The target was an HTH arsR-type domain-containing protein from the Patescibacteria group.

Target sequence: MLMLKRCGVKIVDFMMTMGKFDRKDVESILDVSPATAKRLIQSLIKTRLIKQERMGSKDIFYMLNI

Starting antibody Fv, numbered sequentially along each chain: VH: QVQLQESGAELMKPGASVKLSCKTSGYTFTDYFIEWLKQRPGHGLEWVGEIDPEDGYTKYNEKFKGRATFTADTSSNMAYMQLSSLTTEDSAIYYCARMGLIEEDGLDYWGQGTSVTVSS VL: DIVMTQSPSSLSVSAGEKVTLSCKSSQSLFNSILFENFLAWYQQKPGQAPKLLIYGASTRASGVPDRFTGSGSGTDFTLTISSVQAEDLAVYYCQNVYFDPLTFGAGTKLELK

Here is the predicted structure of the unmutated complex.
Amino acid sequence: MLMLKRCGVKIVDFMMTMGKFDRKDVESILDVSPATAKRLIQSLIKTRLIKQERMGSKDIFYMLNI
Amino acid sequence: QVQLQESGAELMKPGASVKLSCKTSGYTFTDYFIEWLKQRPGHGLEWVGEIDPEDGYTKYNEKFKGRATFTADTSSNMAYMQLSSLTTEDSAIYYCARMGLIEEDGLDYWGQGTSVTVSS
Amino acid sequence: DIVMTQSPSSLSVSAGEKVTLSCKSSQSLFNSILFENFLAWYQQKPGQAPKLLIYGASTRASGVPDRFTGSGSGTDFTLTISSVQAEDLAVYYCQNVYFDPLTFGAGTKLELK
Repeated sequence: MLMLKRCGVKIVDFMMTMGKFDRKDVESILDVSPATAKRLIQSLIKTRLIKQERMGSKDIFYMLNI
Repeated sequence: QVQLQESGAELMKPGASVKLSCKTSGYTFTDYFIEWLKQRPGHGLEWVGEIDPEDGYTKYNEKFKGRATFTADTSSNMAYMQLSSLTTEDSAIYYCARMGLIEEDGLDYWGQGTSVTVSS
Repeated sequence: DIVMTQSPSSLSVSAGEKVTLSCKSSQSLFNSILFENFLAWYQQKPGQAPKLLIYGASTRASGVPDRFTGSGSGTDFTLTISSVQAEDLAVYYCQNVYFDPLTFGAGTKLELK
């Protein structure tokens, strides 16, 4: 619960600046492995804070779910 | 309820390849990593590697590099591990397990294990 | 690779005793941005798959009795069983869940006197 809230605050701060992010951004922002970044992203999608988008067939990125 | 059901025991010859399966149910398969583990008496639990069923991302323990291959079939919710060039040191119980999401992190659900015996 | 070192390798106790199991990692498992330790504990009874006991170093998994307590941070972690029951006889493993490879300790075997 508290960890996910801290993660959300960091992601929202990044989103206010960049507008979108990918898994590598999460790795860098939170200093976590690729696997941990994926798990954080999936947890945030489950809470409906963020949504997944695709650019083309292979480029996945995320943005606030508004 | 979440369930991981592994394939049955395998009796193999040195040099052969084996393909183990892990059937998942009770959750969204593509949301979670699948971890593969090896357990031998006297060697504890050893991480073989992992797969993200969503995009096919894999990572392998260097000890198994080039011999282990993970695949996932999202239409059947099946994960697979193929291990090639078998030796007697590959005789073990192999587990598939689900890595939980954040704030539930850890291998929260495990298969029952598949015994692989490699004998000359 | 993060090396996980558990001690003791085995421990023999009487029912009702308090036991303390040690796990040390060769690198910190603490993430200061998330304020979280990426350390898990597992219980494995004979003939069974391991069962998750503790995640985040100190959070009990669902259905785990209150007598199991995880503590510690960074590189030094402890699993405490406040009053050992007969059903607690098992091997206990700690695991790095922070960076690949996701290494385990060698385990601590808990036996009844």

All structures and outcomes described here were predicted by computer, and none was tested in the laboratory.

## Candidate 1: heavy-chain I102K

With the heavy-chain swap I102K in CDR-H3, the antibody was predicted to bind more tightly than the starting design. Ile102 had rested against target Met3 and Leu40, with a backbone hydrogen bond to Ser43. Lys102 gave up the hydrophobic packing but kept that bond, and its backbone also bonded to target Arg39. In CDR-H1, heavy-chain Thr30 gained a backbone hydrogen bond to target Lys38, while heavy-chain Asp31 and Phe33 reached target Gln42 and Pro34, respectively.

Since the lysine formed no salt bridge, the benefit may have come from how the loops settled. This candidate became the running best.

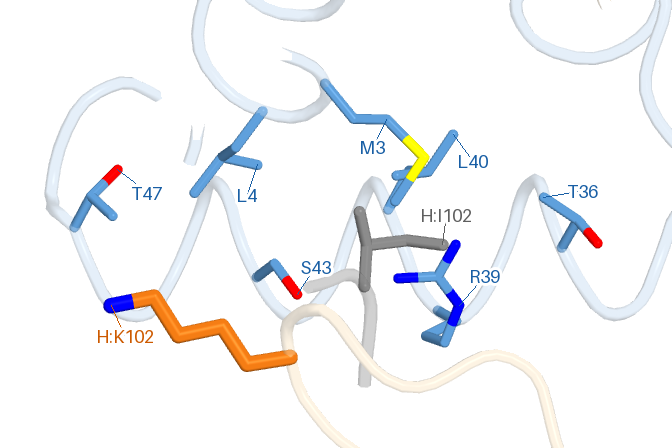
Heavy-chain I102K near target Met3, Arg39, Leu40 and Ser43, with the old side chain gray, the new one orange and target residues blue. Here and below, any dashes link polar atoms that lie close in one sampled model; the text counts only contacts that most of the models share.

## Candidate 2: light-chain F35I

Light-chain F35I, in CDR-L1, left predicted binding about the same. Isoleucine lay against target Arg6, as phenylalanine had. An aromatic ring can interact favorably with arginine, but here a branched aliphatic side chain seemed to serve equally well. The swap was not kept.

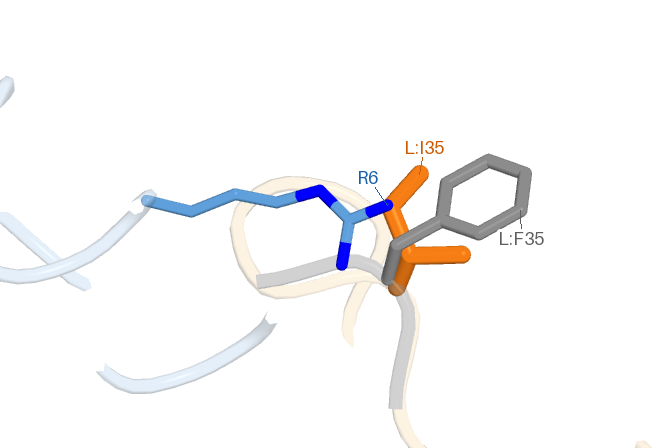
Light-chain F35I beside target Arg6.

## Candidate 3: light-chain F35Q

The light-chain F35Q candidate was predicted to bind about as tightly as the running best, which stayed in place. Glutamine also leaned on target Arg6. With aromatic, aliphatic and polar residues faring alike, this contact appeared to demand little specific chemistry.

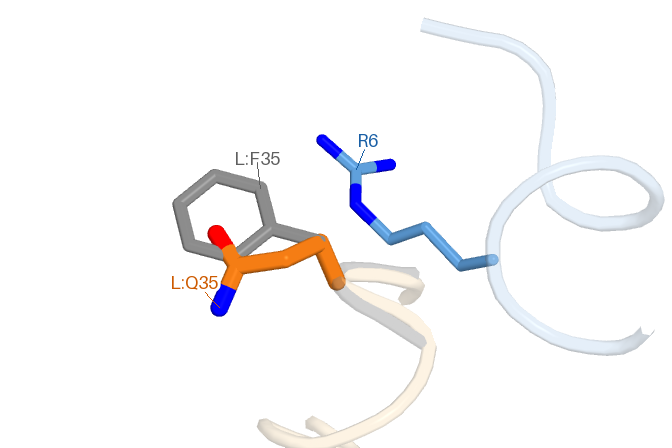
Light-chain F35Q beside target Arg6.

## Candidate 4: light-chain N31Y/I33L

Light-chain N31Y/I33L, both in CDR-L1, gave an antibody predicted to bind far more weakly. Asn31 had hydrogen-bonded to the backbone of target Leu30 and Asp31, and Ile33 had packed against target Lys10 and Leu30.

The altered antibody could not be placed reliably on the target, so its contacts were unknown. A bulky tyrosine might be unable to reproduce the close bonds of a small amide, but the effects of the two swaps could not be separated. Both were dropped.

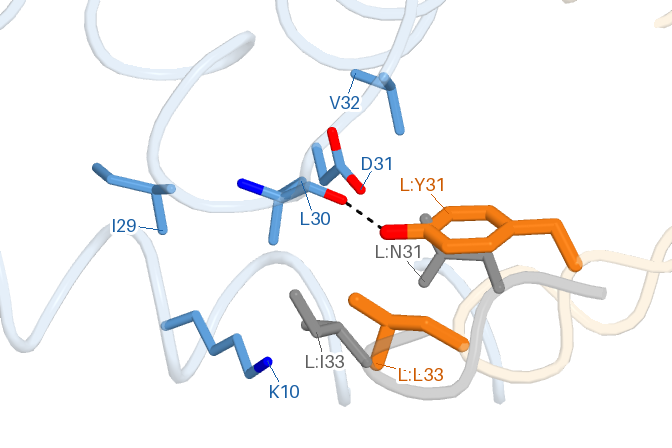
Light-chain N31Y/I33L with target Lys10, Leu30 and Asp31.

## Candidate 5: heavy-chain D31N

Heavy-chain D31N, in CDR-H1, made little difference to predicted binding. Asparagine, similar in shape to aspartate but uncharged, preserved the packing against target Gln42, which suggested that this contact did not need the charge. Elsewhere, heavy-chain Asp105 stopped packing against target Arg39. The running best was unchanged.

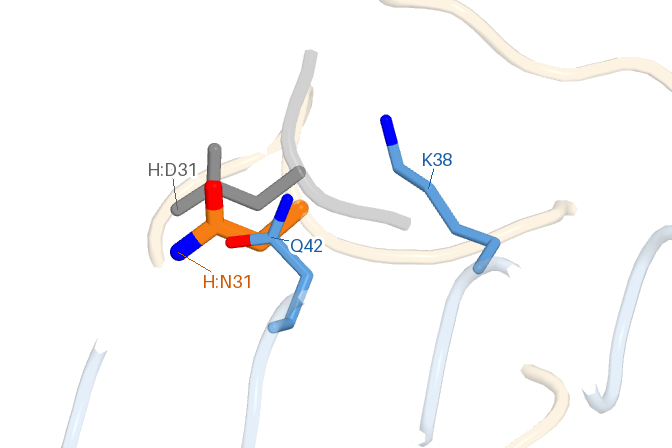
Heavy-chain D31N with target Lys38 and Gln42.

## Candidate 6: heavy-chain D55Y/E103I

Carrying heavy-chain D55Y/E103I, the antibody was predicted to bind more weakly. In CDR-H2, Asp55 had formed a salt bridge with target Arg23. Tyr55 instead hydrogen-bonded to target Gln52 and lay against Ile60, the same contacts that neighboring heavy-chain Glu54 lost. In CDR-H3, Glu103 had touched target Met1 and bonded to its backbone, whereas Ile103 sat against target Met3 and Leu40.

The heavy chain also gained contacts with target Arg39 and Gln42 and lost some packing against Thr36. Giving up a salt bridge to take over a neighbor's partners may have been a poor trade, although neither swap was tested alone. Neither was carried forward.

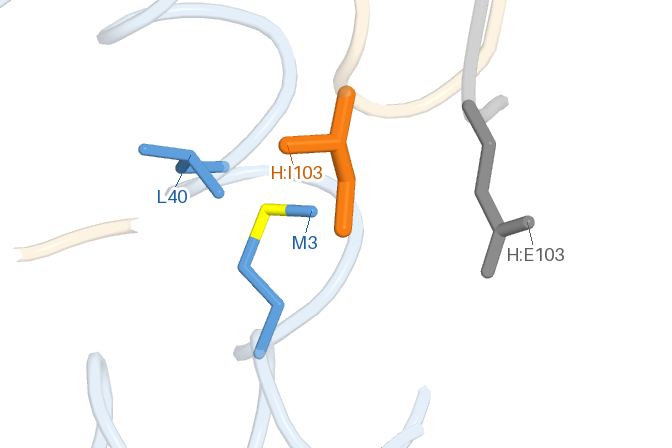
Heavy-chain E103I near target Met3 and Leu40, with the old binder laid onto the new pose.

## Candidate 7: heavy-chain F33L

The heavy-chain F33L candidate was predicted to bind more weakly and was set aside. In CDR-H1, Phe33 had covered target Pro34, Ala35 and Lys38 at the start of a helix. Leucine reached Ala35 and Lys38 but missed Pro34, and CDR-H3 lost hydrogen bonds to target Thr36 and Arg39. Hydrophobicity alone seemed insufficient where a broad, flat ring had fitted.

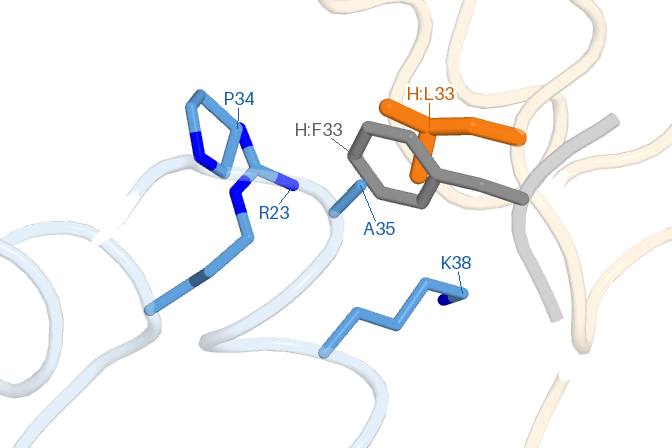
Heavy-chain F33L with target Arg23, Pro34, Ala35 and Lys38.

## Candidate 8: light-chain F99K

Light-chain F99K, in CDR-L3, produced a candidate predicted to bind more tightly. Phe99 had made no consistent contact with the target, whereas Lys99 formed a salt bridge with target Asp31, in the loop preceding that helix. Next door, light-chain Tyr98 gained a backbone-to-backbone hydrogen bond with target Ser33.

The likely explanation was that a long, positively charged side chain put an idle position within reach of an acidic partner. The running best now carried heavy-chain I102K and light-chain F99K.

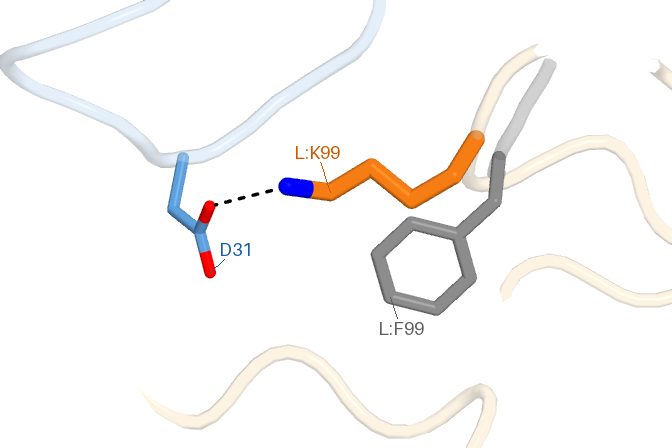
Light-chain F99K beside target Asp31.

## Candidate 9: heavy-chain D31N

Tried on the updated running best, heavy-chain D31N left predicted binding essentially level. Both aspartate and asparagine rested on target Gln42, again suggesting that the charge was dispensable. Aspartate was retained.

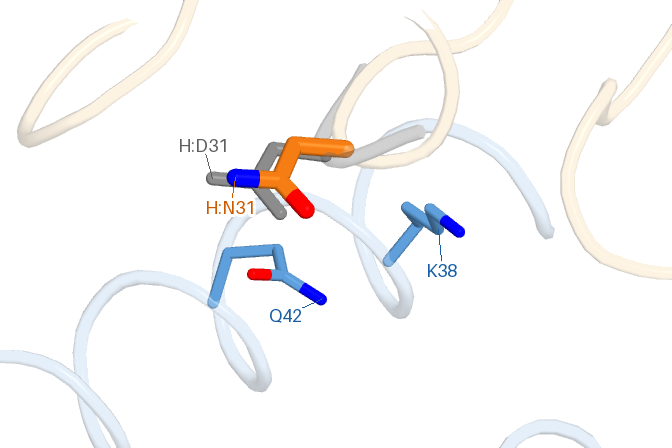
Heavy-chain D31N near target Lys38 and Gln42.

## Candidate 10: light-chain Y98L

With light-chain Y98L in CDR-L3, the antibody was predicted to bind about as tightly as before. Tyr98 had hydrogen-bonded to both the side chain and the backbone of target Asp31. Leucine lost those bonds but kept the main-chain bond with target Ser33, while heavy-chain Glu103 picked up packing against target Met1. The tyrosine's bonds may have added little, as often happens when water can satisfy the same groups. The swap was not adopted.

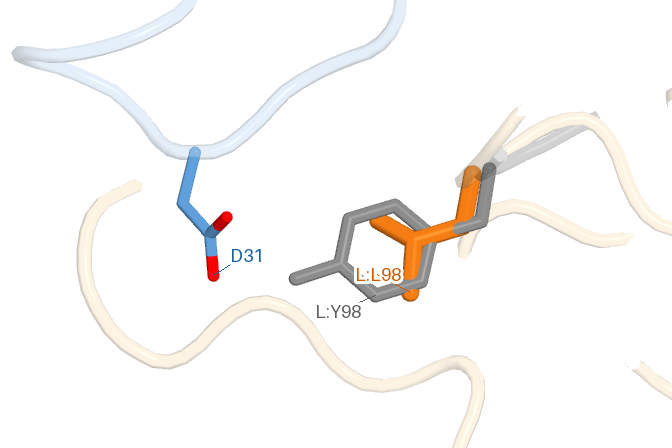
Light-chain Y98L beside target Asp31.

## Candidate 11: light-chain N31P

The light-chain N31P candidate was predicted to bind far more weakly. The bonds from Asn31 to the backbone of target Leu30 and Asp31 disappeared, and proline found no stable contact. Other CDR-L1 residues gained contacts with target Leu2, Arg6 and Val32, but light-chain Ile33 left target Leu30, and the heavy chain lost contacts with target Gln42 and Ser43.

Proline cannot donate a hydrogen bond and restricts the backbone, so it probably removed an anchor and reshaped the loop as well. Asn31 stayed.

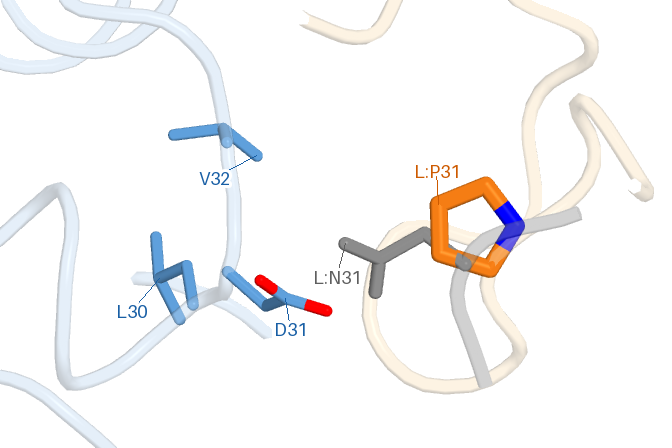
Light-chain N31P with target Leu30, Asp31 and Val32.

## Candidate 12: heavy-chain D105E/light-chain L34F

Combining heavy-chain D105E/light-chain L34F gave a design predicted to bind more weakly. In CDR-H3, Glu105 kept the aspartate's hydrogen bond to target Thr36 and salt bridge with Arg39, but no longer packed against Thr36. In CDR-L1, Phe34 retained the leucine's contacts with target Met3, Cys7 and Leu30 and added Val32 and Thr36.

Meanwhile, heavy-chain Lys102 lost its bond to target Ser43 and came close to the like charge of target Lys46, and light-chain Glu36 left target Met3. The larger side chains may have pushed the interface out of register, though neither could be blamed individually. Both were discarded.

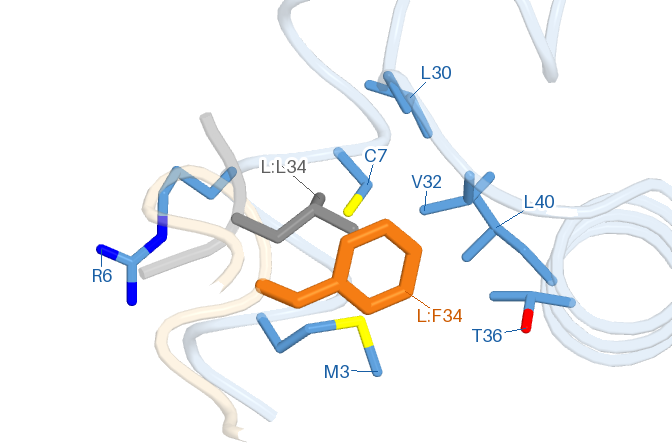
Light-chain L34F among target Met3, Cys7, Leu30, Val32 and Thr36.

## Candidate 13: light-chain Y98H

Predicted binding hardly moved with light-chain Y98H. Like leucine, histidine lost the hydrogen bonds to target Asp31 and preserved the main-chain bond with target Ser33. Light-chain Leu34 also gained contact with target Arg6. The backbone at position 98 therefore seemed to matter more than its side chain, and the running best stood.

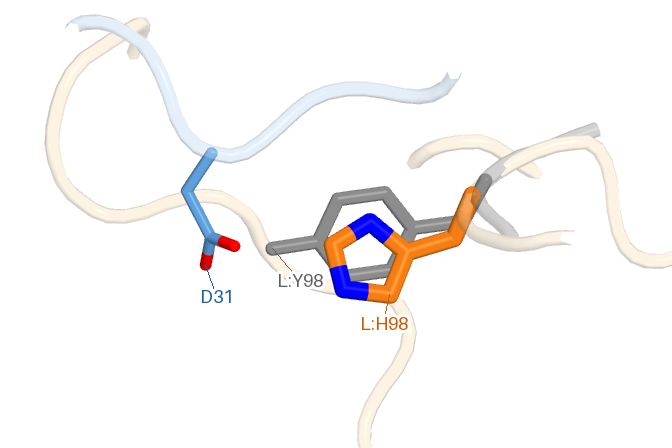
Light-chain Y98H beside target Asp31.

## Candidate 14: heavy-chain F33Y

After heavy-chain F33Y, the antibody was predicted to bind far more weakly. In the running best, Phe33 touched target Arg23 as well as Pro34, Ala35 and Lys38. Tyrosine lost the Arg23 contact, and heavy-chain Asp52 lost its salt bridge with that arginine. Contacts from heavy-chain Asp31 to target Gln42 and from light-chain Tyr98 to target Ser33 also disappeared.

Tyrosine adds only a hydroxyl, so the site probably lacked room or a suitable partner for it. The swap was rejected.

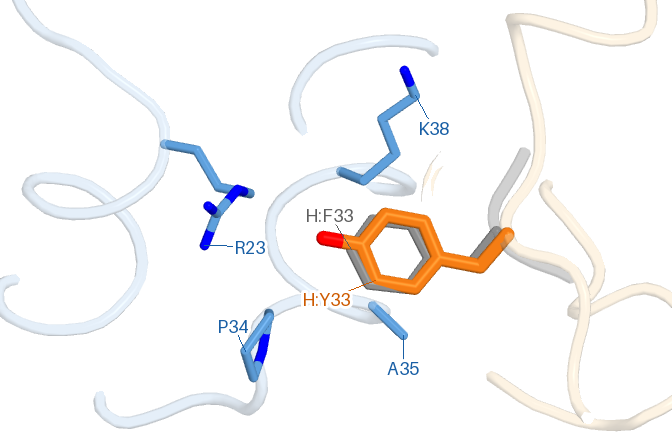
Heavy-chain F33Y with target Arg23, Pro34, Ala35 and Lys38.

## Candidate 15: heavy-chain F33G

Heavy-chain F33G yielded a candidate predicted to bind far more weakly. Glycine only grazed target Lys38, abandoning the ring's contacts with Arg23, Pro34 and Ala35. Heavy-chain Leu101 gained packing against target Arg39 and Lys46, but other antibody contacts with target Ser33, Ala35 and Gln42 were lost.

Together with leucine and tyrosine, glycine pointed to a site closely matched to phenylalanine, which remained in place.

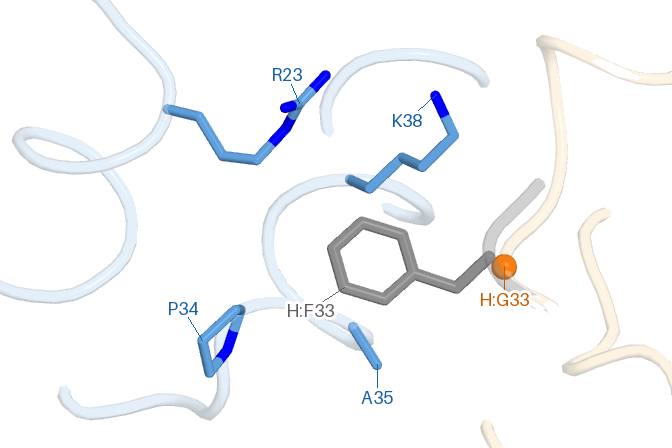
Heavy-chain F33G with target Arg23, Pro34, Ala35 and Lys38.

## Candidate 16: heavy-chain M99F/E104G

With heavy-chain M99F/E104G in CDR-H3, the antibody was predicted to bind more tightly. Met99 had touched target Ala35, and Phe99 extended that packing to Thr36. Glu104 had rested on target Met3, whereas Gly104 made a backbone hydrogen bond to target Arg39. Heavy-chain Asp105 lost its packing against that arginine, and light-chain Tyr98 exchanged its bond to the backbone of target Asp31 for packing against the same residue.

The ring may have covered the helix more fully while glycine let the loop adjust, but their contributions were not isolated. Both swaps entered the running best.

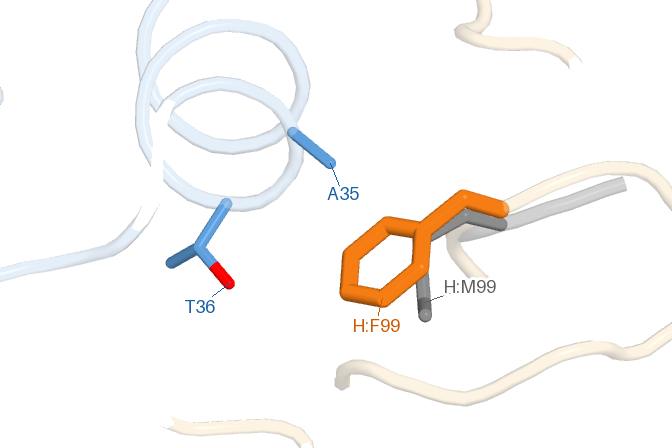
Heavy-chain M99F with target Ala35 and Thr36.

## Candidate 17: heavy-chain L101I

Heavy-chain L101I, in CDR-H3, brought no appreciable change in predicted binding. Leucine and isoleucine each merely brushed target Arg39, so moving the side chain's branch point presumably had little to disturb or improve. Leucine was kept.

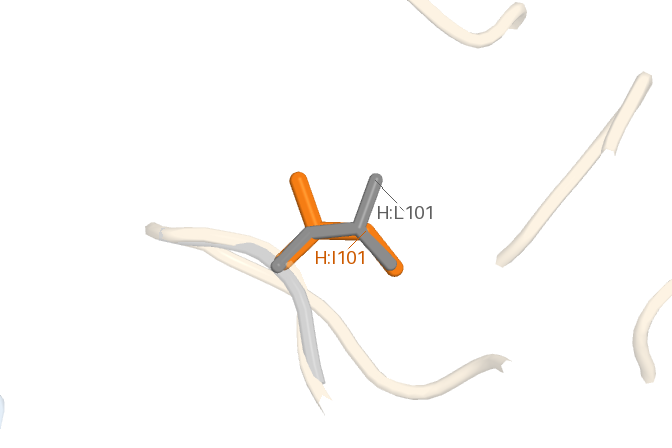
Heavy-chain L101I, with no target residue close enough to be drawn.

## The final design and the target's preferences

The overall best was candidate 16, which carried heavy-chain M99F/I102K/E104G and light-chain F99K. It was predicted to bind far more tightly than the starting antibody, and its interface was modelled with confidence.

Final sequence: VH: QVQLQESGAELMKPGASVKLSCKTSGYTFTDYFIEWLKQRPGHGLEWVGEIDPEDGYTKYNEKFKGRATFTADTSSNMAYMQLSSLTTEDSAIYYCARFGLKEGDGLDYWGQGTSVTVSS VL: DIVMTQSPSSLSVSAGEKVTLSCKSSQSLFNSILFENFLAWYQQKPGQAPKLLIYGASTRASGVPDRFTGSGSGTDFTLTISSVQAEDLAVYYCQNVYKDPLTFGAGTKLELK

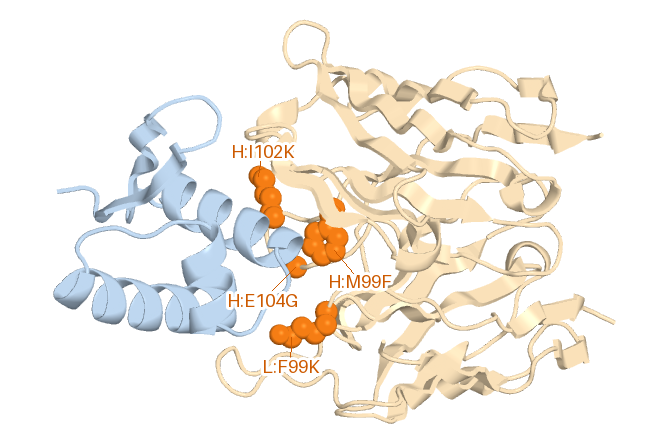
The whole final complex, with the target pale blue, the binder pale orange and side chains that differ from the start as orange spheres.

On the heavy chain, the predictions favored phenylalanine at position 33, against target Arg23, Pro34, Ala35 and Lys38. Nearby, acidic heavy-chain Asp52, Glu54 and Asp55 complemented the positive charges of target Arg23 and Lys38. In CDR-H3, the favored residues were Lys102 and the pairing of Phe99 with Gly104, giving packing against target Ala35 and Thr36 and backbone bonds to Arg39 and Ser43. Heavy-chain Asp105 supplied a short acidic partner for target Thr36 and Arg39.

On the light chain, the predictions favored the small amide of Asn31 against the target's loop backbone, aliphatic Ile33 and Leu34 around target Leu30, and a positive Lys99 opposite target Asp31. Light-chain positions 35 and 98 and heavy-chain positions 31 and 101 tolerated the swaps tried without benefiting.

The predictions argued against shrinking heavy-chain Phe33, adding a hydroxyl to it, or putting proline at light-chain position 31. Less certainly, because the evidence came from paired swaps, they also discouraged removing the charge of heavy-chain Asp55 or adding bulk at heavy-chain position 105 and light-chain positions 31 and 34.